# Reading a nanobody interface with a mycobacterial Clp R domain

The starting design is a 116-residue nanobody (VHH) set against a Clp R domain-containing protein from Mycobacteriaceae, possibly just one domain of it.

Target: MMVAGAPLPRGDMSTAQLARALGTLDESAKAAVTAAHYEAYRYGSGFLGSVHLLLGLLADTGEPMTSSLTRNGAAPEIIRSHFEQVYGAQSHDPPHVMHLPYNLHAKAILINAANCSCGCGTSHTGTDDLWRALADAVGSVATRVLAELGQLGHVHRGLPERAKGCRPSQR

Starting nanobody: EVQLVESGGGLVQAGGSLGLSCSASGLTSRFNVLGWYRQAPGKQREFVARINSLGIANYADTVKGRFTISRDNAKNTVYLQMNSLKPEDTAVYYCSSRDDNFRRYWGQGTLVTVSS

Structure prediction before any mutation:
Amino acid sequence: MMVAGAPLPRGDMSTAQLARALGTLDESAKAAVTAAHYEAYRYGSGFLGSVHLLLGLLADTGEPMTSSLTRNGAAPEIIRSHFEQVYGAQSHDPPHVMHLPYNLHAKAILINAANCSCGCGTSHTGTDDLWRALADAVGSVATRVLAELGQLGHVHRGLPERAKGCRPSQR
Amino acid sequence: EVQLVESGGGLVQAGGSLGLSCSASGLTSRFNVLGWYRQAPGKQREFVARINSLGIANYADTVKGRFTISRDNAKNTVYLQMNSLKPEDTAVYYCSSRDDNFRRYWGQGTLVTVSS
């Protein structure tokens, strides 16, 4: 199955691309990814995936997209509750948090977010870039959760216009 | 097709021990979380234990210290060692697998009866 409708990077190229993408995160985006690791442990996953990135982005209630979703009826707790109920996800306090392998959707989101920020005239990947790449990750758990709550279109409309060349691969 | 087959259920006296196993086939992701749920008569199915592909285990509070989950990744088999069993542990025990798209699969269940 192709992730996000596009072929995934092959071989060691995917590892190098991910490392570069992680290296370009600004402080807010780093905090979101750190929170995503905590979320992955909280749900006993053994990997970091798209839904953990979504929950990590939602951890900062002061972020514009989080506030916008709350105003549109999908506060972070509603999104979390939907994920837990619909996907049977059980949370608990993790005993230890360390780096986890990224699954295919999470890698694609991070790589695409970094590619967009480079093309948009910035030197760093921000939370808007992460939200955009996440919302474009067709077939991922994150986009399914957002779509099931009627929020995916709202997320797309709430993001700044893309600069030329900032379009991640889709398909 | 993912298939999960439990074995090891039966009748045991309170204070006793029982080991369950579950053979998984058709798993398509190396990130599967394997686990056990149980359903007592008239109750909702509840989480018991899980173990991810890194070997990190989580337990329901009601079984911590008494139950141990383990897995053999080469055989795609998950085990539940149940010690110090109580009548409240009587239930149908279901093996579960969850893939990295959070799709969940269930076995047919095996009955554990703990007599007082």

Numbering runs sequentially along each chain, without an antibody scheme. All structures and outcomes are computed, with each effect drawn from comparing predicted interfaces rather than from measurement.

The nanobody's CDR1 and CDR2 lie over target loops, notably G44 to F47, while its framework meets target Q90. CDR3 reaches target N103 and the helical residues V51, F83, Y87 and R144. Each mutant is compared with the parent sequence, the best design up to that point.

## 1. D100N

What happens when CDR3's D100 becomes asparagine? Predicted binding is sharply reduced, and the parent stays. The aspartate packs against target F47 and hydrogen-bonds to target N103, whereas the mutant cannot be placed with confidence. The two side chains are similar in shape, so the charge, or having both oxygens as acceptors, probably matters.

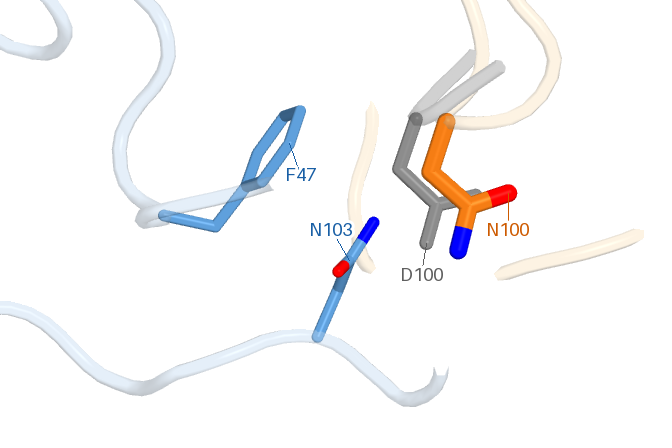
D100N overlaid on the parent's pose near target F47 and N103, with the old side chain gray, the new one orange and target residues blue. Only one of the repeated predictions is pictured each time, with dashes for its possible hydrogen bonds; some don't hold up in repeat predictions, and the text doesn't count them.

## 2. F102W

How does tryptophan fare at CDR3 position 102? It outperforms in silico, and F102W is carried forward. Phenylalanine rests on target V51, F83 and Y87. Tryptophan keeps F83 and Y87, trading V51 for A89 and V141, and binder N101 gains a hydrogen bond to the target's G139 backbone. The larger ring plausibly fills this hydrophobic patch better.

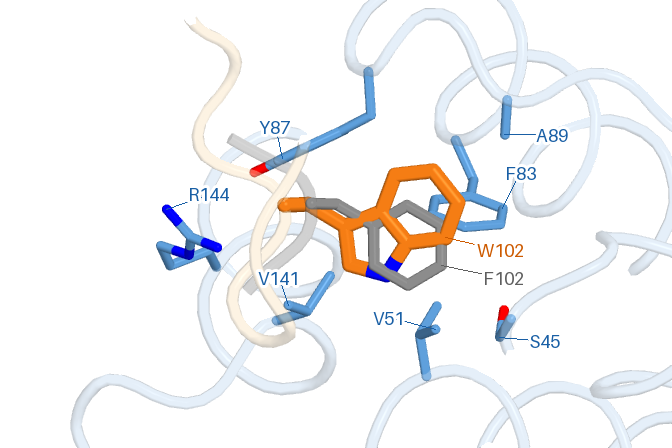
F102W among target V51, F83, Y87, A89 and V141.

## 3. I56V

What about shortening CDR2's I56 to valine? Predicted binding is essentially unchanged, so isoleucine remains. It lies against target Y41, while valine, one carbon smaller, has no lasting contact. That interaction seems to contribute little.

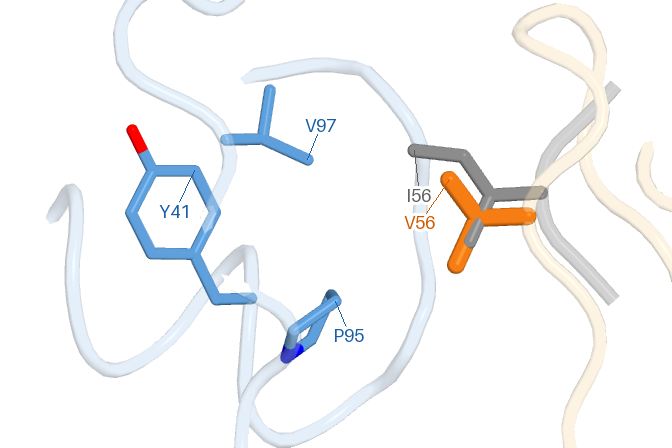
I56V near target Y41, P95 and V97.

## 4. L54Y

How does tyrosine compare with L54 in CDR2? The predicted effect is negative, and leucine is kept. Both touch target G46, and tyrosine also reaches P101. Binder R50 and W102 gain contacts too, while binder N52 loses its packing on target S45. That loss may matter, but the contacts offer no clear explanation.

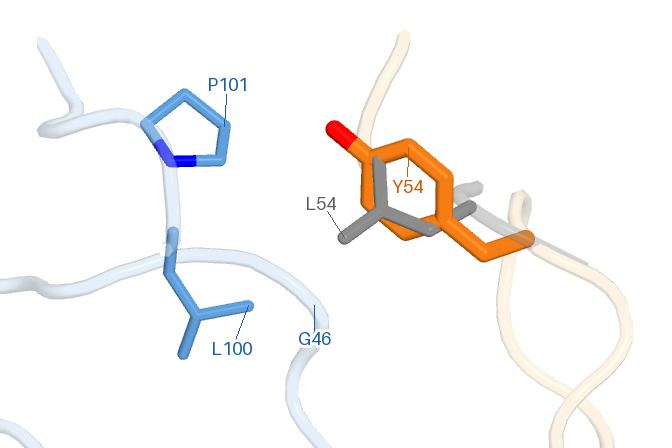
L54Y beside target G46, L100 and P101.

## 5. S53N

What follows when CDR2's S53 becomes asparagine? Predicted binding is improved, and S53N joins the parent sequence. Serine only grazes target G46, but asparagine packs against it and hydrogen-bonds to its backbone. Glycine leaves its backbone accessible, which likely suits the longer amide. In CDR3, R98 picks up a bond to the target's Y43 backbone as N101 releases target G139.

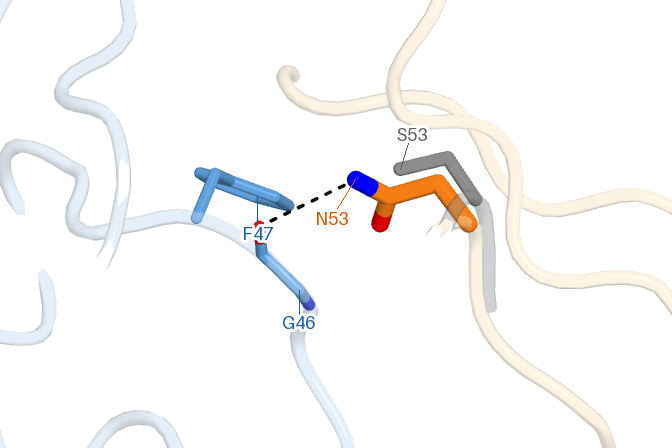
S53N next to target G46 and F47.

## 6. N52E and R104Y

What do N52E in CDR2 and R104Y in CDR3 do together? The mutant underperforms in silico, and neither is kept. Glutamate still touches target S45 and G46 but lacks asparagine's hydrogen bond to the G44 backbone, and binder L54 leaves G46. Tyrosine bonds to the backbones of target Y87 and G88, where arginine reached only G88. The lost G44 bond is a plausible cause, though the substitutions cannot be separated here.

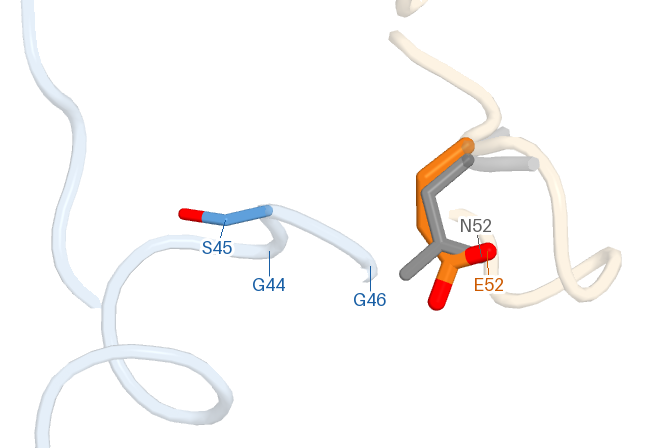
N52E beside target G44, S45 and G46.

## 7. R103E

What comes of reversing the charge at CDR3's R103? Predicted binding is reduced, so arginine stays. It sits near the like charge of target R144, and glutamate turns that pairing into a salt bridge. However, binder R98 loses its bond to the target's Y43 backbone. Perhaps the bridge, competing with water, cannot repay a disturbance elsewhere in CDR3.

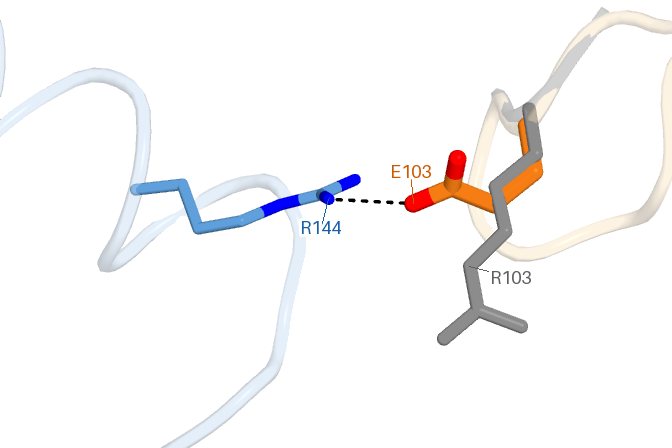
R103E with target R144.

## 8. D100Y

How does tyrosine do in place of D100? The predicted effect is strongly negative, and the parent stands. Aspartate nestles against target F47 and N103, bonding to the latter, while the tyrosine mutant has no reliable binding mode. As with asparagine, the carboxylate is gone, and the ring's bulk may add to the problem.

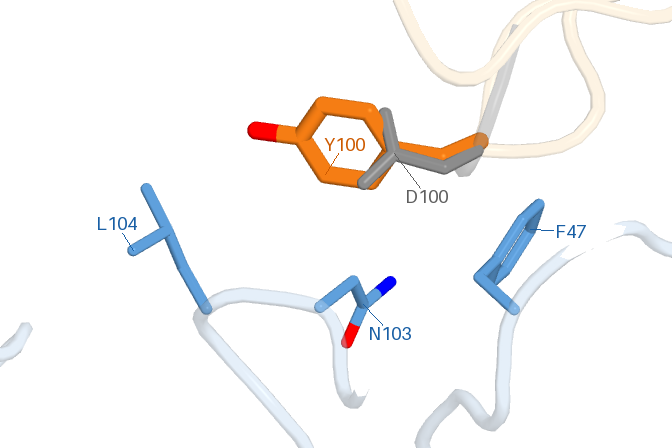
D100Y near target F47, N103 and L104.

## 9. D100Y and N101Y

And if D100Y is paired with N101Y next door? The mutant underperforms badly in silico and is set aside. In the parent, D100 holds target N103, while N101 bonds to target H105 and, through its own backbone, R144. The mutant's placement is uncertain. D100Y alone already has that effect, so little can be inferred about N101Y.

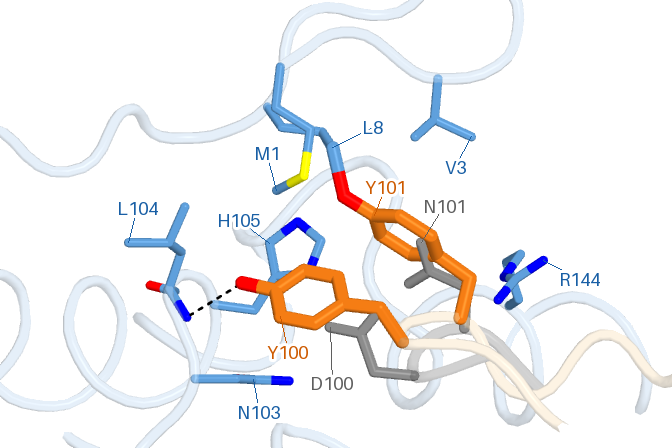
D100Y and N101Y near target N103, L104, H105 and R144.

## 10. W102E

What does glutamate do at CDR3 position 102? Predicted binding is greatly reduced, and tryptophan is retained. Glutamate still reaches target F83, Y87 and V141 but gives up Y43 and A89. Replacing a broad ring with a charge among nonpolar groups is probably costly, consistent with both aromatics doing better here.

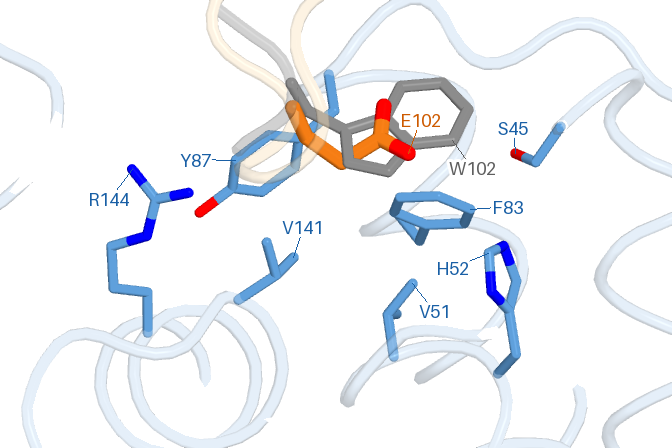
W102E among target V51, F83, Y87, V141 and R144.

## 11. N52D

How does aspartate compare with CDR2's N52? The predicted effect is heavily negative, so the parent is unaltered. Asparagine bonds to the target's G44 backbone and packs on S45 and G46, but aspartate merely brushes them. Binder N53, I56 and R98 also lose their holds on target G46, Y41 and Y43. Like glutamate, aspartate has no side-chain hydrogen to donate to a backbone carbonyl, which may loosen the surrounding interface.

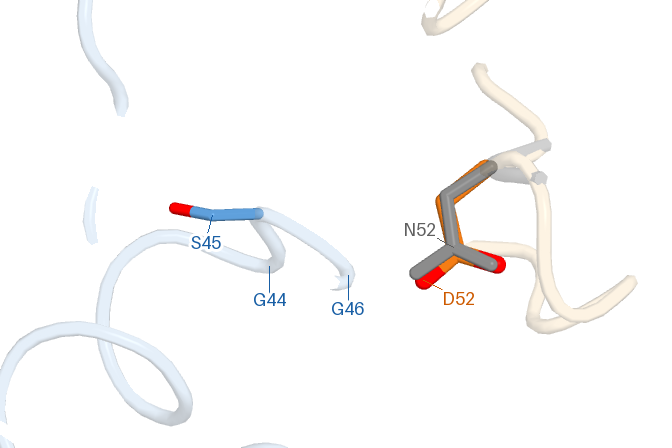
N52D beside target G44, S45 and G46.

## 12. F31G

What happens when CDR1's F31 becomes glycine? The mutant falls far behind in silico and is dropped. Phenylalanine lies against target F47, P101 and N103, whereas glycine makes no sustained contact. The nanobody shifts: CDR2 gathers around target G44, and binder R50, N52 and N53 lose their previous hydrogen bonds. The ring appears to keep the binder in register.

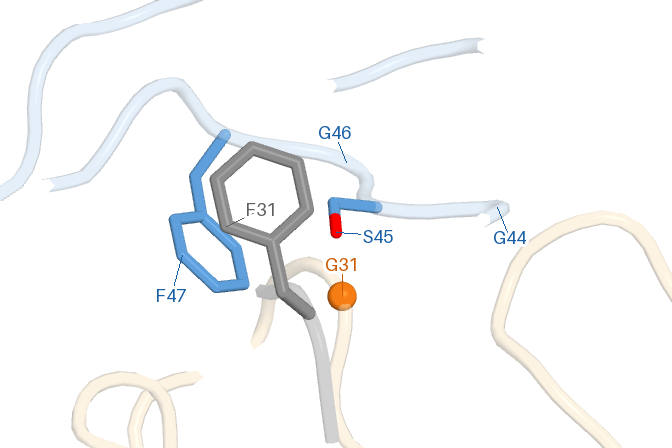
F31G near target G44 to F47, with the parent overlaid on the mutant's pose.

## 13. R50T and N101D

What is the joint effect of R50T in CDR2 and N101D in CDR3? Predicted binding is improved, and both enter the parent sequence. Threonine gives up arginine's bond to the target's Q90 backbone and only skims H92. Aspartate loses the bond to target H105 but keeps its backbone bond to R144. These contacts do not explain the gain. A negative charge near R144 might help, but neither substitution can be credited alone.

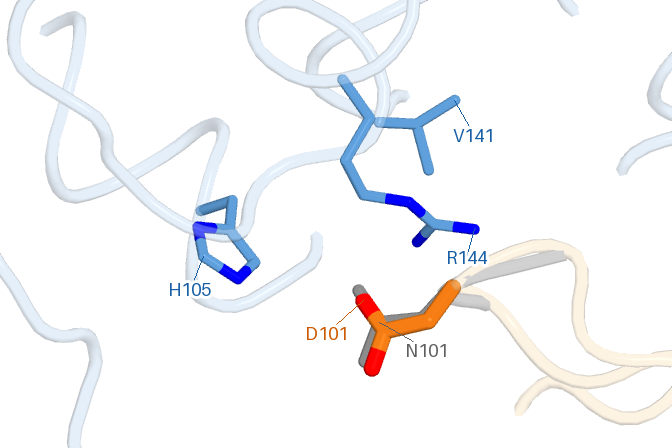
N101D near target H105, V141 and R144.

## 14. N53Y

How does tyrosine fare at CDR2 position 53? It underperforms in silico, leaving asparagine in place. The ring still packs on target G46, but the hydrogen bond to that backbone disappears, as does binder I56's contact with target Y41. Serine lacked the bond too, suggesting that it is asparagine's advantage.

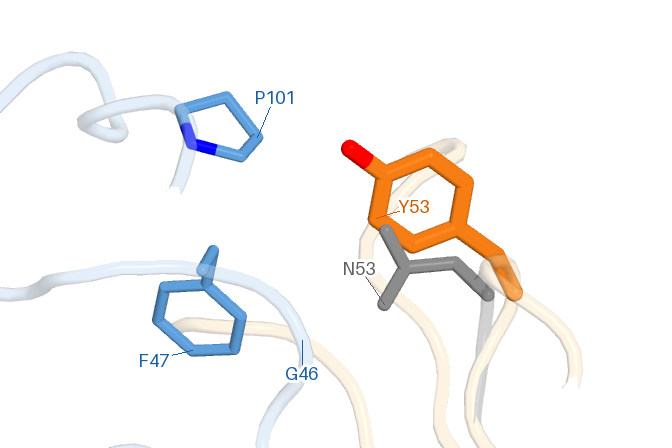
N53Y near target G46, F47 and P101.

## 15. V33L

What about lengthening CDR1's V33 to leucine? The predicted effect is about neutral, and valine stays. Either side chain only just reaches target G44. Binder I56 loses target Y41, and binder R98 and W102 lose target Y43, so these contacts seem dispensable in this setting.

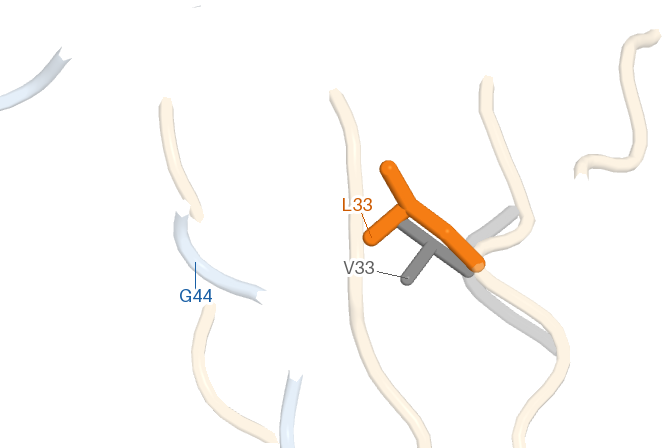
V33L beside target G44.

## 16. N52K

What does lysine do in place of CDR2's N52? Predicted binding is severely reduced, and the parent is kept. Asparagine's fit against target G44 to G46 gives way to a complex that cannot be modelled confidently. Lysine can donate hydrogen bonds but is long and charged. Together with the acidic mutants, this suggests a site suited to a compact, neutral donor.

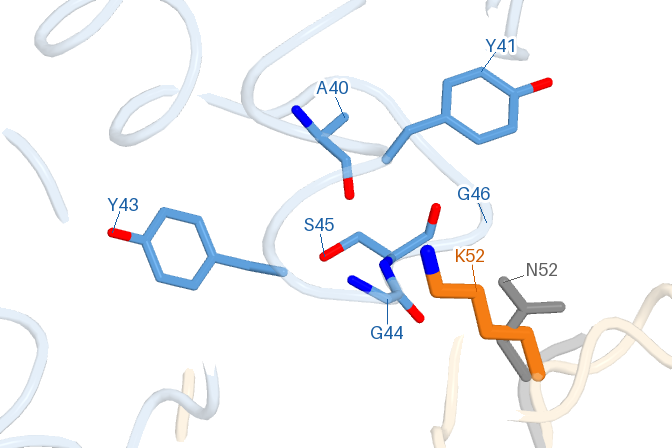
N52K overlaid on the parent's pose near target Y41, Y43, G44, S45 and G46.

## The resulting design

The best design overall comes from mutant 13 and carries R50T, S53N, N101D and F102W. It far outperforms the start in silico, and its interface is predicted with confidence.

Final nanobody: EVQLVESGGGLVQAGGSLGLSCSASGLTSRFNVLGWYRQAPGKQREFVATINNLGIANYADTVKGRFTISRDNAKNTVYLQMNSLKPEDTAVYYCSSRDDDWRRYWGQGTLVTVSS

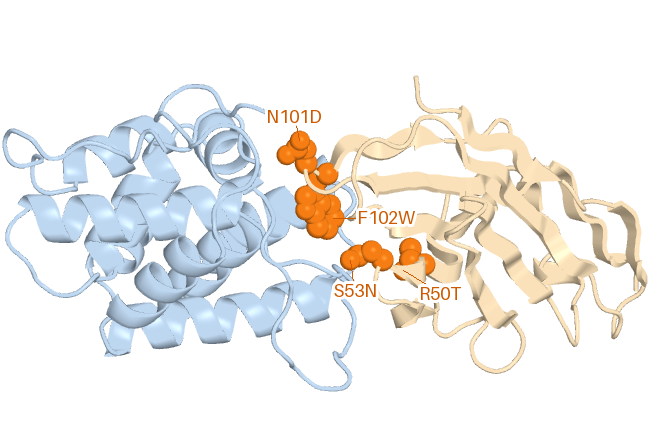
The final complex, with the target pale blue, the binder pale orange and side chains that differ from the start shown as orange spheres.

## What this target wants

The predictions favor a large aromatic at binder position 102, preferably tryptophan, against the patch formed by target V51, F83, Y87 and V141. They also favor phenylalanine at binder 31 and aspartate at binder 100, both meeting target F47 and N103. Along the target's G44 to G46 loop, they favor asparagines at binder 52 and 53, bonding to the exposed backbone.

Binder T50 and D101 are supported only as a pair, while positions 33 and 56 tolerate the conservative substitutions tried. The predictions argue against charge at binder 52, glutamate at 102, tyrosine at 53 or 54, and removing the F31 ring or D100 carboxylate. They also disfavor glutamate at binder 103, despite its salt bridge with target R144.